# Fitting a nanobody to a bacterial mRNA interferase

The surface this nanobody covers on its target, a bacterial mRNA interferase, is made mostly of loops and strands. It includes a nonpolar patch of prolines and phenylalanine, a nearby aspartate, and a pocket bordered by tryptophan and polar loop backbone.

Target sequence: MVISQGEVWWADIPPPAGSEAGFRRPVVVVQGDALNRSRIATVVCVPLTGNLKWADAPGNVLLGARSTKLSKDSVANVSQIVALDKSFLTERVAKLSPSKVELVLSGIDVVLGR

Starting nanobody: QVQLVESGGGLVQAGGSLRLSCAASGFTFSKSFMAWFRRAPGKEREFVAAIRVRDGRTFYTDSVKGRFTISRDHAKNTVSLQMNSLRPEDTAVYYCATTDESDFKNYWGQGTRVTVSA

Backbone model:
Amino acid sequence: MVISQGEVWWADIPPPAGSEAGFRRPVVVVQGDALNRSRIATVVCVPLTGNLKWADAPGNVLLGARSTKLSKDSVANVSQIVALDKSFLTERVAKLSPSKVELVLSGIDVVLGR
Amino acid sequence: QVQLVESGGGLVQAGGSLRLSCAASGFTFSKSFMAWFRRAPGKEREFVAAIRVRDGRTFYTDSVKGRFTISRDHAKNTVSLQMNSLRPEDTAVYYCATTDESDFKNYWGQGTRVTVSA
């Protein structure tokens, strides 16, 4: 399975103990391609939510349905960055433009205080 | 419109069993990732069990492993939670939950109450 930075995938995110269900939702791959080509079993992703009120949160990125090829607009919720086993990525949907990838990466920098 | 309706709750003595059901409609059940959560009095909602409906892969919180079994029924669009060897600390309202693929939002049922007496 080949995974590249900036790709949008459906993922089956396992629920964390004692919190809300993770569920099936789209994610953006933010892991760099050097690691994506390696034997590492995991991939670092940012989940997407259809709850557009989250677009106002620091670092979050509104992604249009045309950019993601999903049925609705969504928000890359950068504070929820997560490492997933690659087997949890089930269906490739799209690849974001380089400019959209840079927006998401810049949003992660905000979360990290960089 | 997503609807999740839980049933099967009740009063049971410690060591007993209950089977909860969640009837699901308004979304593509066969592609869904369904979960049970619970909320004990005065506590936050916590994860119990989940099932990936497509292939039946299951996930459990540590405290219920070996005692609870989650299952799905494609024909009835239902998810069940078989709860065996019940303990008083299992007392909670149990909620069925999922994410709708069409809007990427989480949905919850109204809950079903389980009381385990000593």

All structures and all shifts in binding described here come from computation, and none has been checked by experiment.

In the starting model, the binder's CDR1 lies against target Pro15 and Phe23, while CDR2 meets target Asp12, Pro14, Pro15 and Phe88. CDR3 runs past target Arg24 and Arg25 and places Phe104 in the pocket beside target Trp10. Each round mutates the template, meaning the best nanobody so far.

## The aromatic contacts and their neighbors

What does Phe59Ile do in CDR2?

It is predicted to weaken binding, so the starting design remains the template. Binder Phe59 rests against target Pro14 and Phe88, whereas isoleucine reaches only Pro14. A new contact between binder Phe37 and target Pro15 apparently does not make up for losing the broad ring.

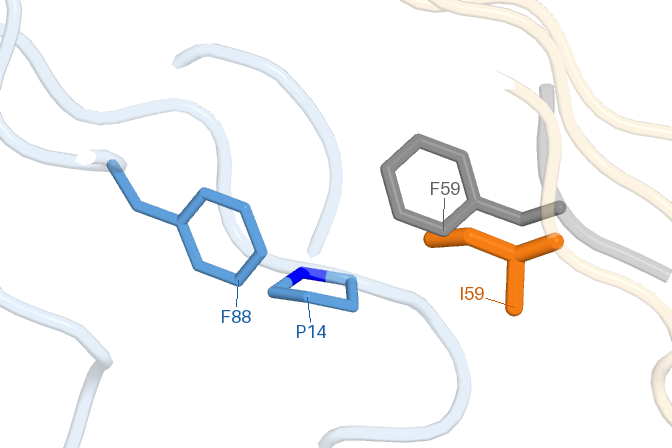
Phe59Ile is shown with the old side chain in gray, the new one in orange, and target Pro14 and Phe88 in blue. Only one of the repeated predictions is pictured each time, with dashes for its possible hydrogen bonds; the text counts only contacts that most of the models share.

How does Phe33Ile/Phe104Tyr, spanning CDR1 and CDR3, compare with the template?

The pair is predicted to strengthen binding greatly and becomes the template. Binder Ile33 keeps contact with target Asp12, Pro15 and Phe23 but gives up Ile13 and Pro14. Binder Tyr104 retains the old ring's place among target Trp10, Pro26, Thr49, Gly50, Leu70, Lys72 and Ser74, along with its backbone hydrogen bond to Arg25.

The tyrosine adds hydrogen bonds to the target's Ser71 side chain and the backbone of Ser71 and Lys72, and its own backbone now bonds to that of target Gly50. A hydroxyl that satisfies the pocket's polar groups is a plausible source of the gain, but this round cannot separate the two mutations.

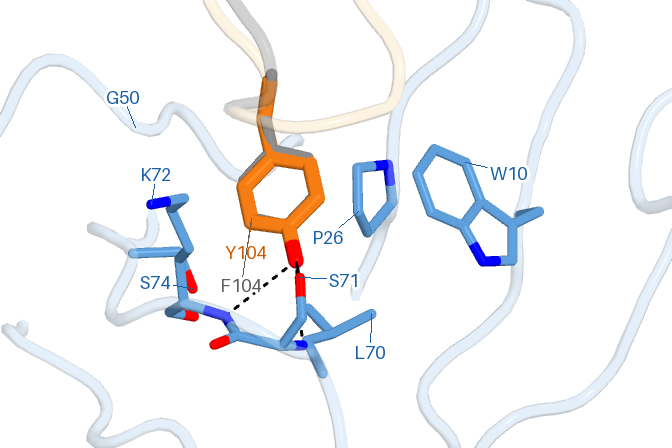
Phe104Tyr is shown among target Trp10, Pro26, Gly50, Leu70, Ser71, Lys72 and Ser74.

What follows from Lys105Gln, one step along CDR3?

Weaker binding is predicted, and lysine stays. Either side chain touches target Gly50 and Asn51. However, binder Tyr104 loses its hydrogen bonds to the backbone of target Gly50 and Lys72, and binder Ile33 leaves target Pro15. The cost may therefore be indirect, arising from how the neighboring tyrosine is seated.

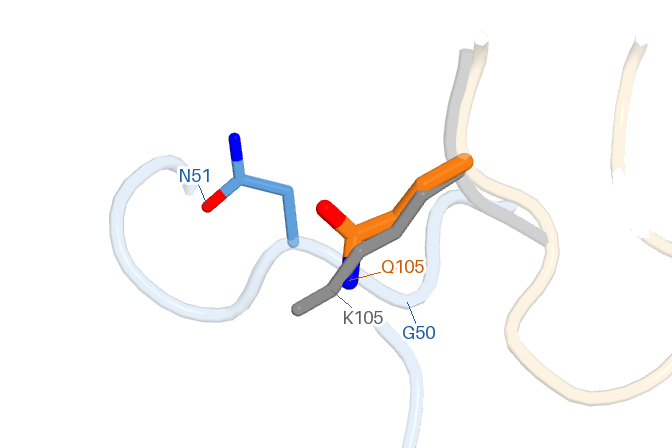
Lys105Gln is shown beside target Gly50 and Asn51.

## Around target Pro15 and Phe23

What is the effect of Ala50Met/Thr98Trp?

Together they are predicted to weaken binding sharply, and neither is kept. In the template, binder Ala50 sits against target Pro15 and binder Thr98 only grazes target Phe23. The variant cannot be placed reliably on the target, so its contacts are unknown. Crowding by either larger side chain is a reasonable guess.

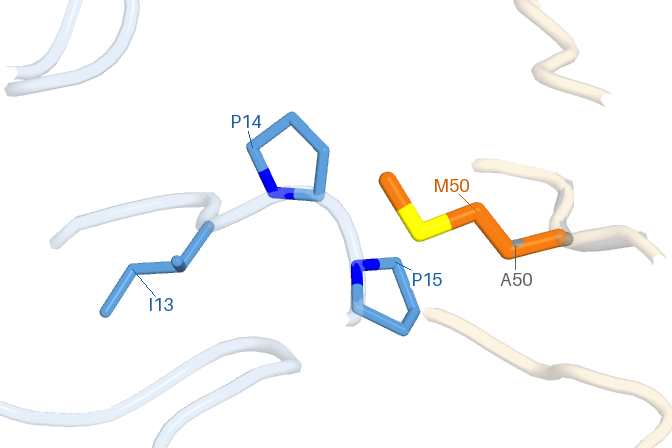
Ala50Met is shown near target Ile13, Pro14 and Pro15, with the variant laid onto the template's pose.

How does Thr99Leu fare in CDR3?

The prediction is much weaker binding, leaving the template unchanged. Binder Thr99 touches target Phe23, Arg24 and Arg25 and hydrogen-bonds to Arg25. Leucine is bulkier and has no hydroxyl. Either difference could matter, and the variant yields no dependable bound structure to distinguish them.

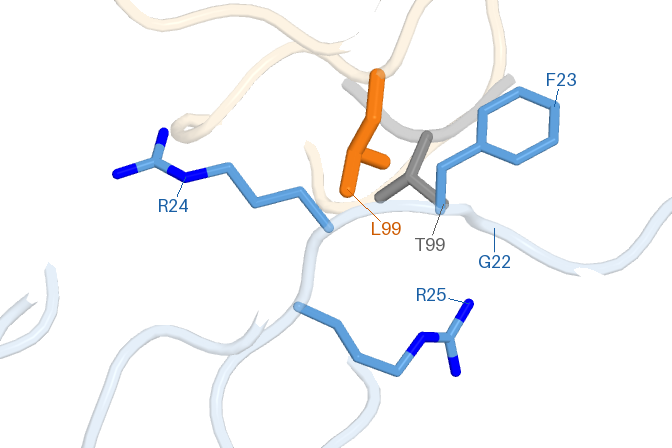
Thr99Leu is shown with target Gly22, Phe23, Arg24 and Arg25.

## The charges at target Asp12 and Arg24

What happens with Arg52Tyr in CDR2?

This mutation is predicted to weaken binding greatly and is dropped. Binder Arg52 forms a salt bridge with target Asp12. Tyrosine still touches that residue and hydrogen-bonds to its backbone, but cannot pair with its charge. Binder Arg54 loses its bridge to Asp12 as well, suggesting that the aspartate needs positive partners. Elsewhere, binder Ile33 trades target Pro15 for Arg24, and binder Arg57 leaves target Phe88.

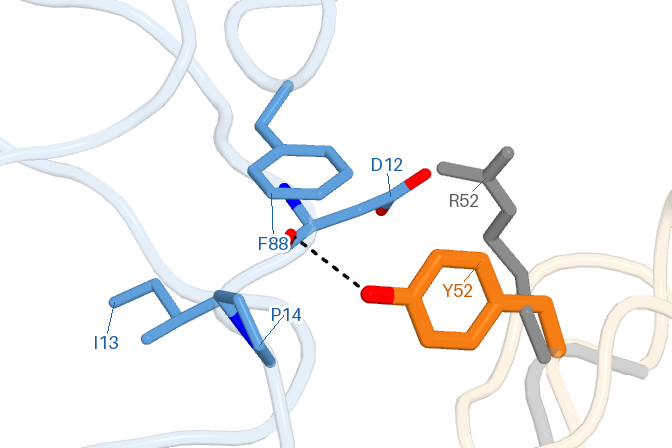
Arg52Tyr is shown with target Asp12, Ile13, Pro14 and Phe88.

What does reversing a CDR1 charge with Lys31Glu do?

Binding is predicted to weaken substantially, so the template keeps Lys31. Both side chains only brush target Arg24. Binder Arg45 gains a salt bridge to target Glu20 and binder Asn106 bonds to that residue's backbone, while binder Ile33 and Arg57 lose target Pro15 and Phe88, respectively. These mixed changes do not clearly explain so large an effect.

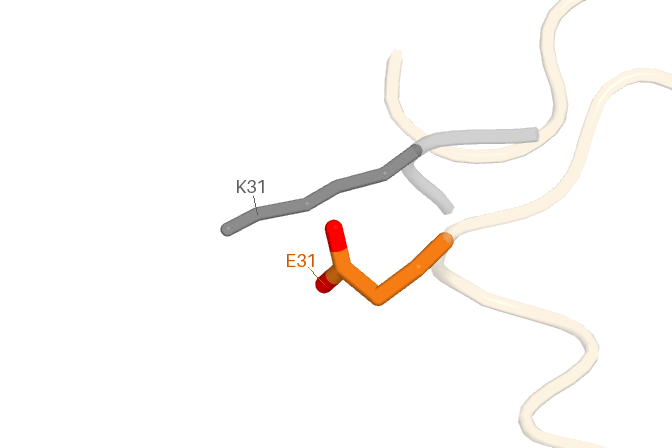
Lys31Glu is shown with no target residue close enough to be drawn.

How does the design respond to Arg52Ser/Asp103Met?

Predicted binding is far weaker, and the pair is set aside. Binder Ser52 hardly reaches target Asp12, and its salt bridge is gone. Binder position 103 is marginal in both forms: aspartate skims target Gly50 and Lys72, methionine only Lys72. Among other shifts, binder Thr99 gains target Gly22 but loses target Phe23 and its hydrogen bond to Arg25. The missing bridge echoes Arg52Tyr, although Met103 may contribute too.

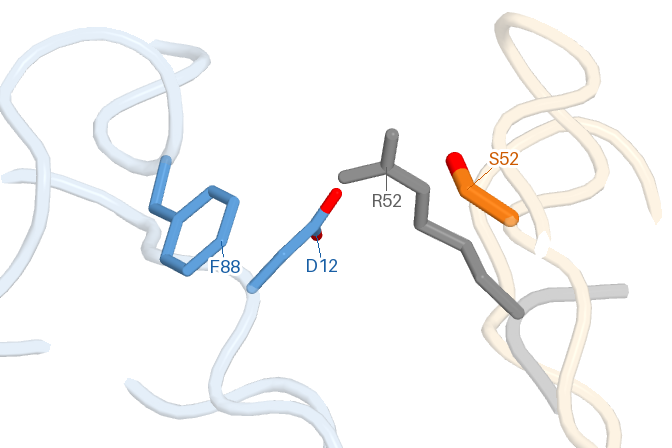
Arg52Ser is shown with target Asp12 and Phe88.

## The Trp10 pocket and the proline patch of the target

What comes of Tyr104Ala?

It is predicted to weaken binding severely, so tyrosine is retained. Alanine preserves the backbone hydrogen bonds to target Arg25 and Gly50 and still touches Pro26 and Thr49. It loses contact with target Trp10, Leu70, Lys72 and Ser74, as well as the hydroxyl's hydrogen bonds. Backbone bonding seems insufficient without a ring to fill the pocket.

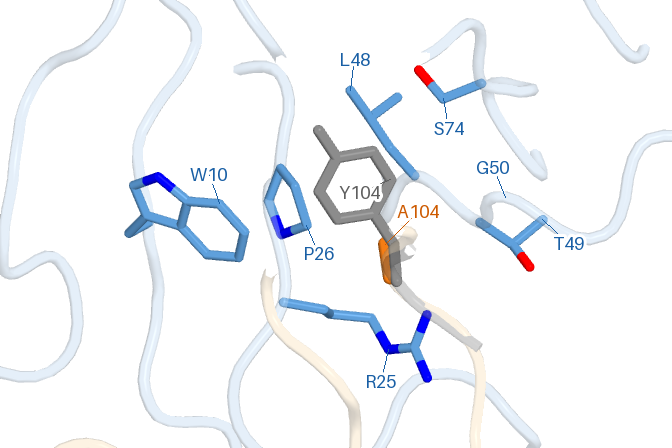
Tyr104Ala is shown among target Trp10, Arg25, Pro26, Leu48, Thr49, Gly50 and Ser74.

Which way does Ile33Gln/Ala50Val move binding?

A large weakening is predicted, and the template stands. Binder Ile33 ordinarily meets target Asp12, Pro15 and Phe23, with binder Ala50 also against Pro15. No trustworthy placement emerges for the variant. Glutamine brings a polar amide to a largely nonpolar patch and valine adds branching, so either could be responsible.

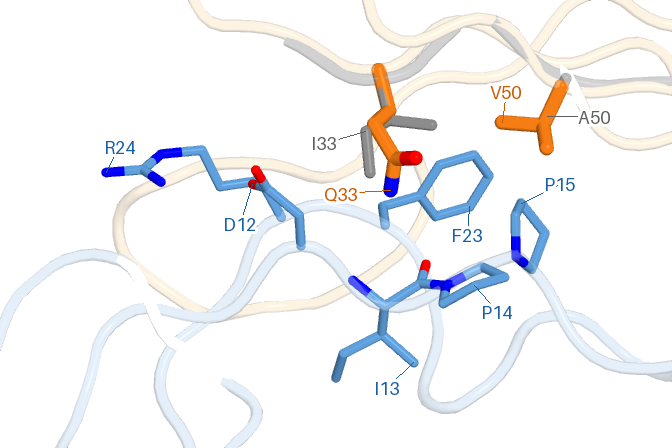
Ile33Gln/Ala50Val is laid onto the template's pose beside target Asp12, Ile13, Pro14, Pro15, Phe23 and Arg24.

What does Arg54Ser/Tyr104Trp bring about?

The combination is predicted to weaken binding greatly and is not carried forward. Serine removes the charge that binder Arg54 offers target Asp12. Tryptophan replaces the pocket tyrosine with a larger ring lacking the hydroxyl that bonds to target Ser71 and Lys72. The modelled complex is too uncertain to interpret, and neither mutation can be singled out.

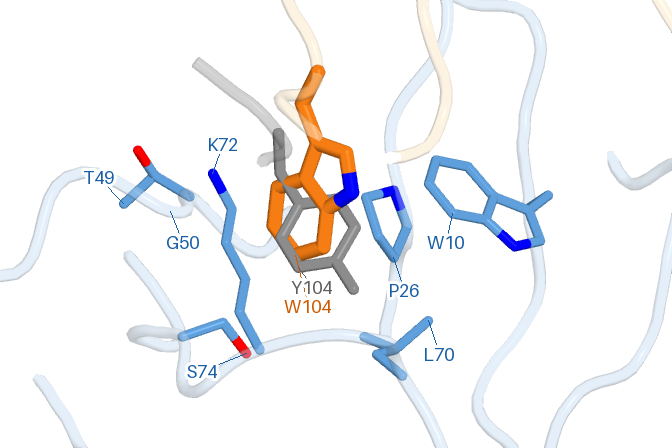
Tyr104Trp is shown with target Trp10, Pro26, Thr49, Gly50, Leu70, Lys72 and Ser74.

How does Ala35Val fare in CDR1?

Much weaker binding is expected, so alanine remains. Binder Ala35 touches target Phe23, and valine reaches Pro15 as well. Yet binder Ile33 and Ala50 both lose target Pro15, and binder Arg57 loses target Phe88. Despite a new hydrogen bond from binder Thr99 to the target's Phe23 backbone, the extra bulk appears to displace its neighbors.

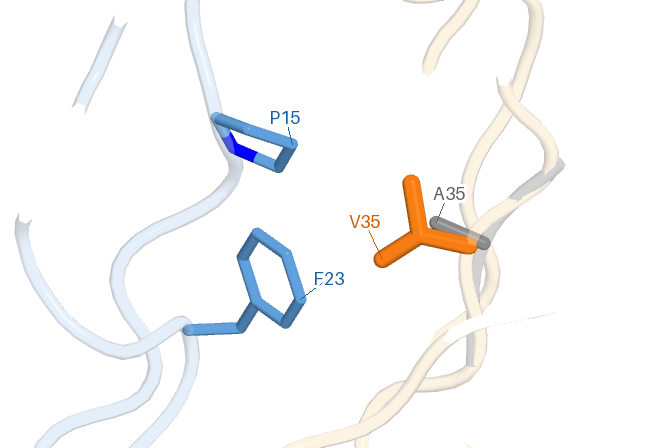
Ala35Val is shown with target Pro15 and Phe23, with the old binder laid onto the new pose.

## From target Asp12 to Phe23 and Phe88

What is the result of Arg52Lys?

The swap is predicted to weaken binding, and Arg52 stays in the template. Lysine maintains the contact and salt bridge with target Asp12, which may be why it costs less than tyrosine. Even so, binder Arg54 loses its bridge to Asp12 and binder Arg57 loses target Phe88. Arginine's longer reach and flat charged group may help position the surrounding loop.

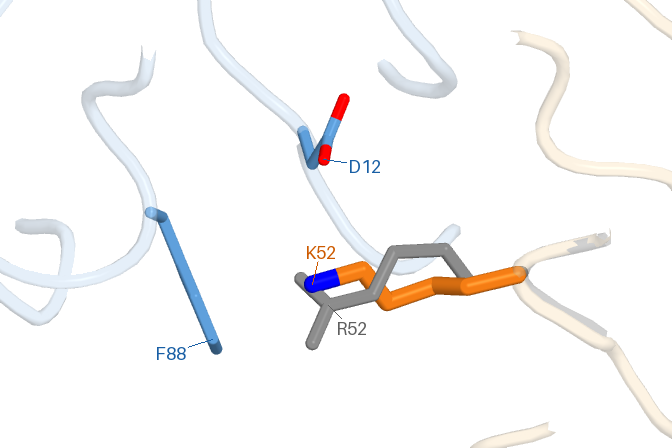
Arg52Lys is shown with target Asp12 and Phe88.

What happens with Ala35Trp?

Binding is predicted to weaken drastically, and the mutation is discarded. The methyl group that meets target Phe23 becomes a large double ring, and no reliable bound arrangement is found. Taken with Ala35Val, this suggests there is little spare room at binder position 35.

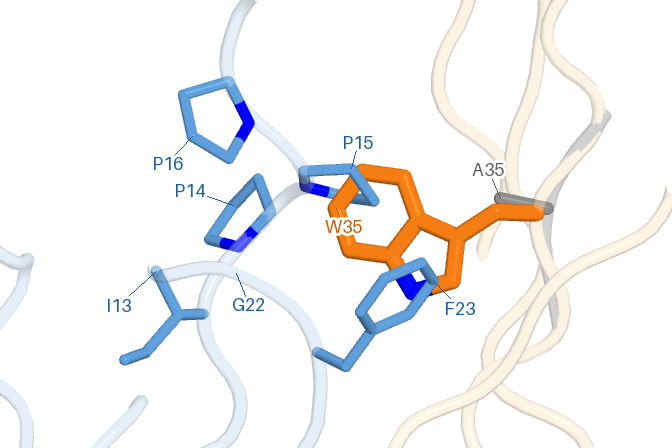
Ala35Trp is laid onto the template's pose near target Ile13, Pro14, Pro15, Pro16, Gly22 and Phe23.

What does Arg57Met do in CDR2?

It is predicted to strengthen binding and joins the template. Both side chains lie against target Phe88, and uncharged, flexible methionine may suit that nonpolar ring better. The contacts alone do not explain the gain: nothing new forms, while binder Ile33 loses target Pro15 and binder Phe37 loses target Phe23.

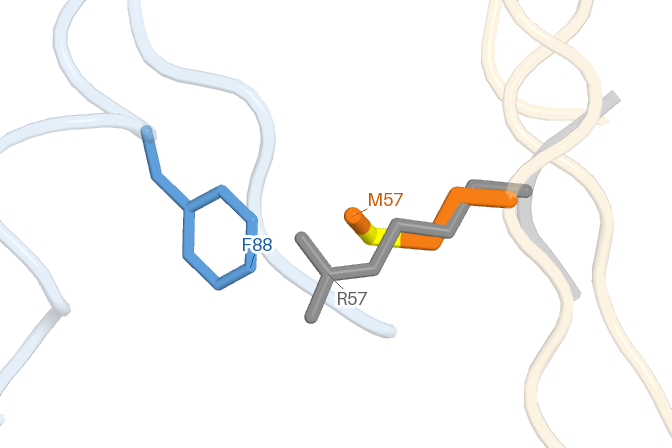
Arg57Met is shown beside target Phe88.

## Along CDR3

How does Thr99Ser compare with the template?

Stronger binding is predicted, so serine is carried forward. Binder Thr99 touches target Phe23 and Arg25 and hydrogen-bonds to Arg25. Serine keeps the Phe23 contact but bonds to the backbone of target Arg24, and binder Asn106 gains a hydrogen bond to the backbone of target Glu20. Shedding a methyl may free the hydroxyl to reorient. A preference for a small polar residue would also fit Thr99Leu.

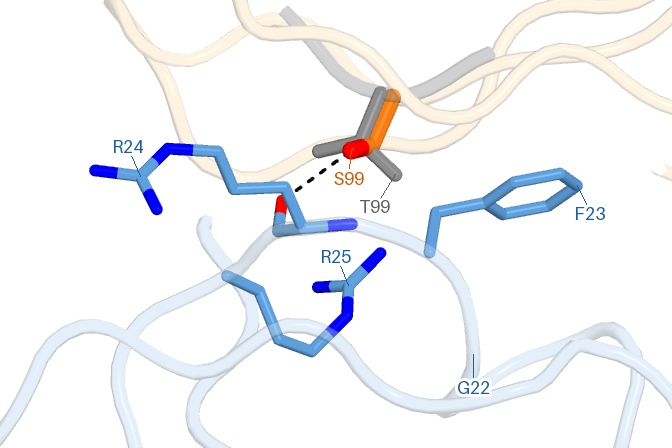
Thr99Ser is shown with target Gly22, Phe23, Arg24 and Arg25.

What follows from Tyr104Pro?

Proline is predicted to weaken binding greatly, and the template keeps its tyrosine. The variant's position on the target is unresolved. Proline lacks the aromatic ring that lies by target Trp10 and the hydroxyl that reaches Ser71. It also restricts the backbone and has no amide hydrogen, which could disturb the bonds to target Arg25 or Gly50.

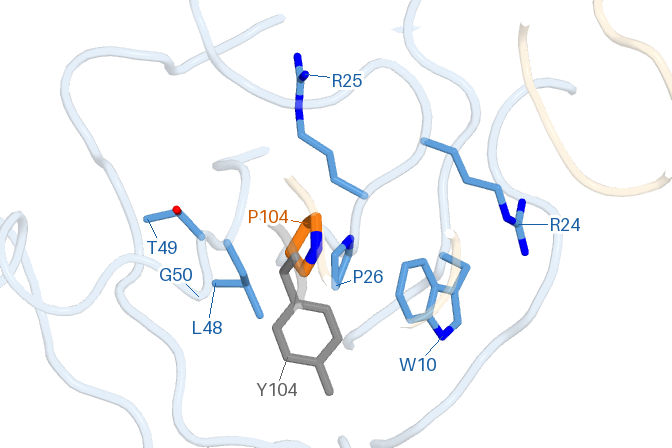
Tyr104Pro is shown with target Trp10, Arg24, Arg25, Pro26, Leu48, Thr49 and Gly50.

## Where CDR2 meets the target's prolines

What is the effect of Ala50Tyr?

Far weaker binding is predicted, and alanine is kept. Tyrosine reaches target Pro14 in addition to Pro15, and binder Phe37 gains target Pro15, Pro16 and Ala17. In exchange, binder Phe47, Met57 and Phe59 lose target Pro15, Phe88 and Pro14, respectively. As with Ala35Val, a larger residue seems to make its own contacts at the expense of the surrounding fit.

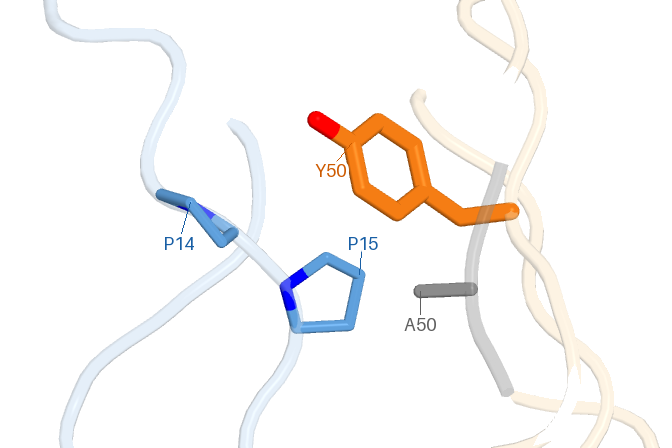
Ala50Tyr is shown with target Pro14 and Pro15.

## The whole interface

The best design overall carries Phe33Ile/Arg57Met/Thr99Ser/Phe104Tyr and is predicted to bind much more strongly than the starting nanobody. Its interface is modelled with confidence.

Final nanobody: QVQLVESGGGLVQAGGSLRLSCAASGFTFSKSIMAWFRRAPGKEREFVAAIRVRDGMTFYTDSVKGRFTISRDHAKNTVSLQMNSLRPEDTAVYYCATSDESDYKNYWGQGTRVTVSA

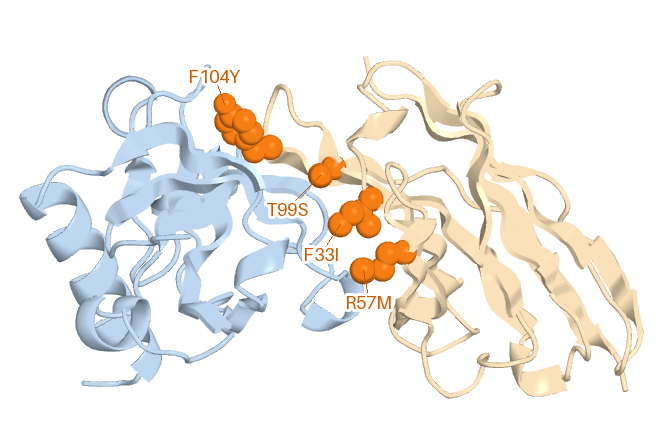
The final complex is shown with the target in pale blue, the binder in pale orange, and side chains that differ from the start as orange spheres.

In the pocket beside target Trp10, the predictions favor tyrosine at binder position 104, where the ring fills the space and the hydroxyl bonds to target Ser71 and Lys72. Nearby in the binder, they prefer a small hydroxyl side chain at 99 and lysine over glutamine at 105.

Over target Pro15 and Phe23, they favor a close nonpolar fit, with alanine at binder positions 35 and 50. Binder Ile33 is compatible with this patch, though its own contribution is not isolated. Target Asp12 is best served by arginine at binder position 52, accompanied by Arg54. Target Phe88 and Pro14 suit binder Met57 and an aromatic Phe59.

The predictions argue against adding bulk at binder positions 35, 50 or 99, removing the ring at 59 or 104, replacing Arg52, or reversing the charge of Lys31. They favor side chains that suit their own site while leaving the neighboring packing and polar bonds largely in place.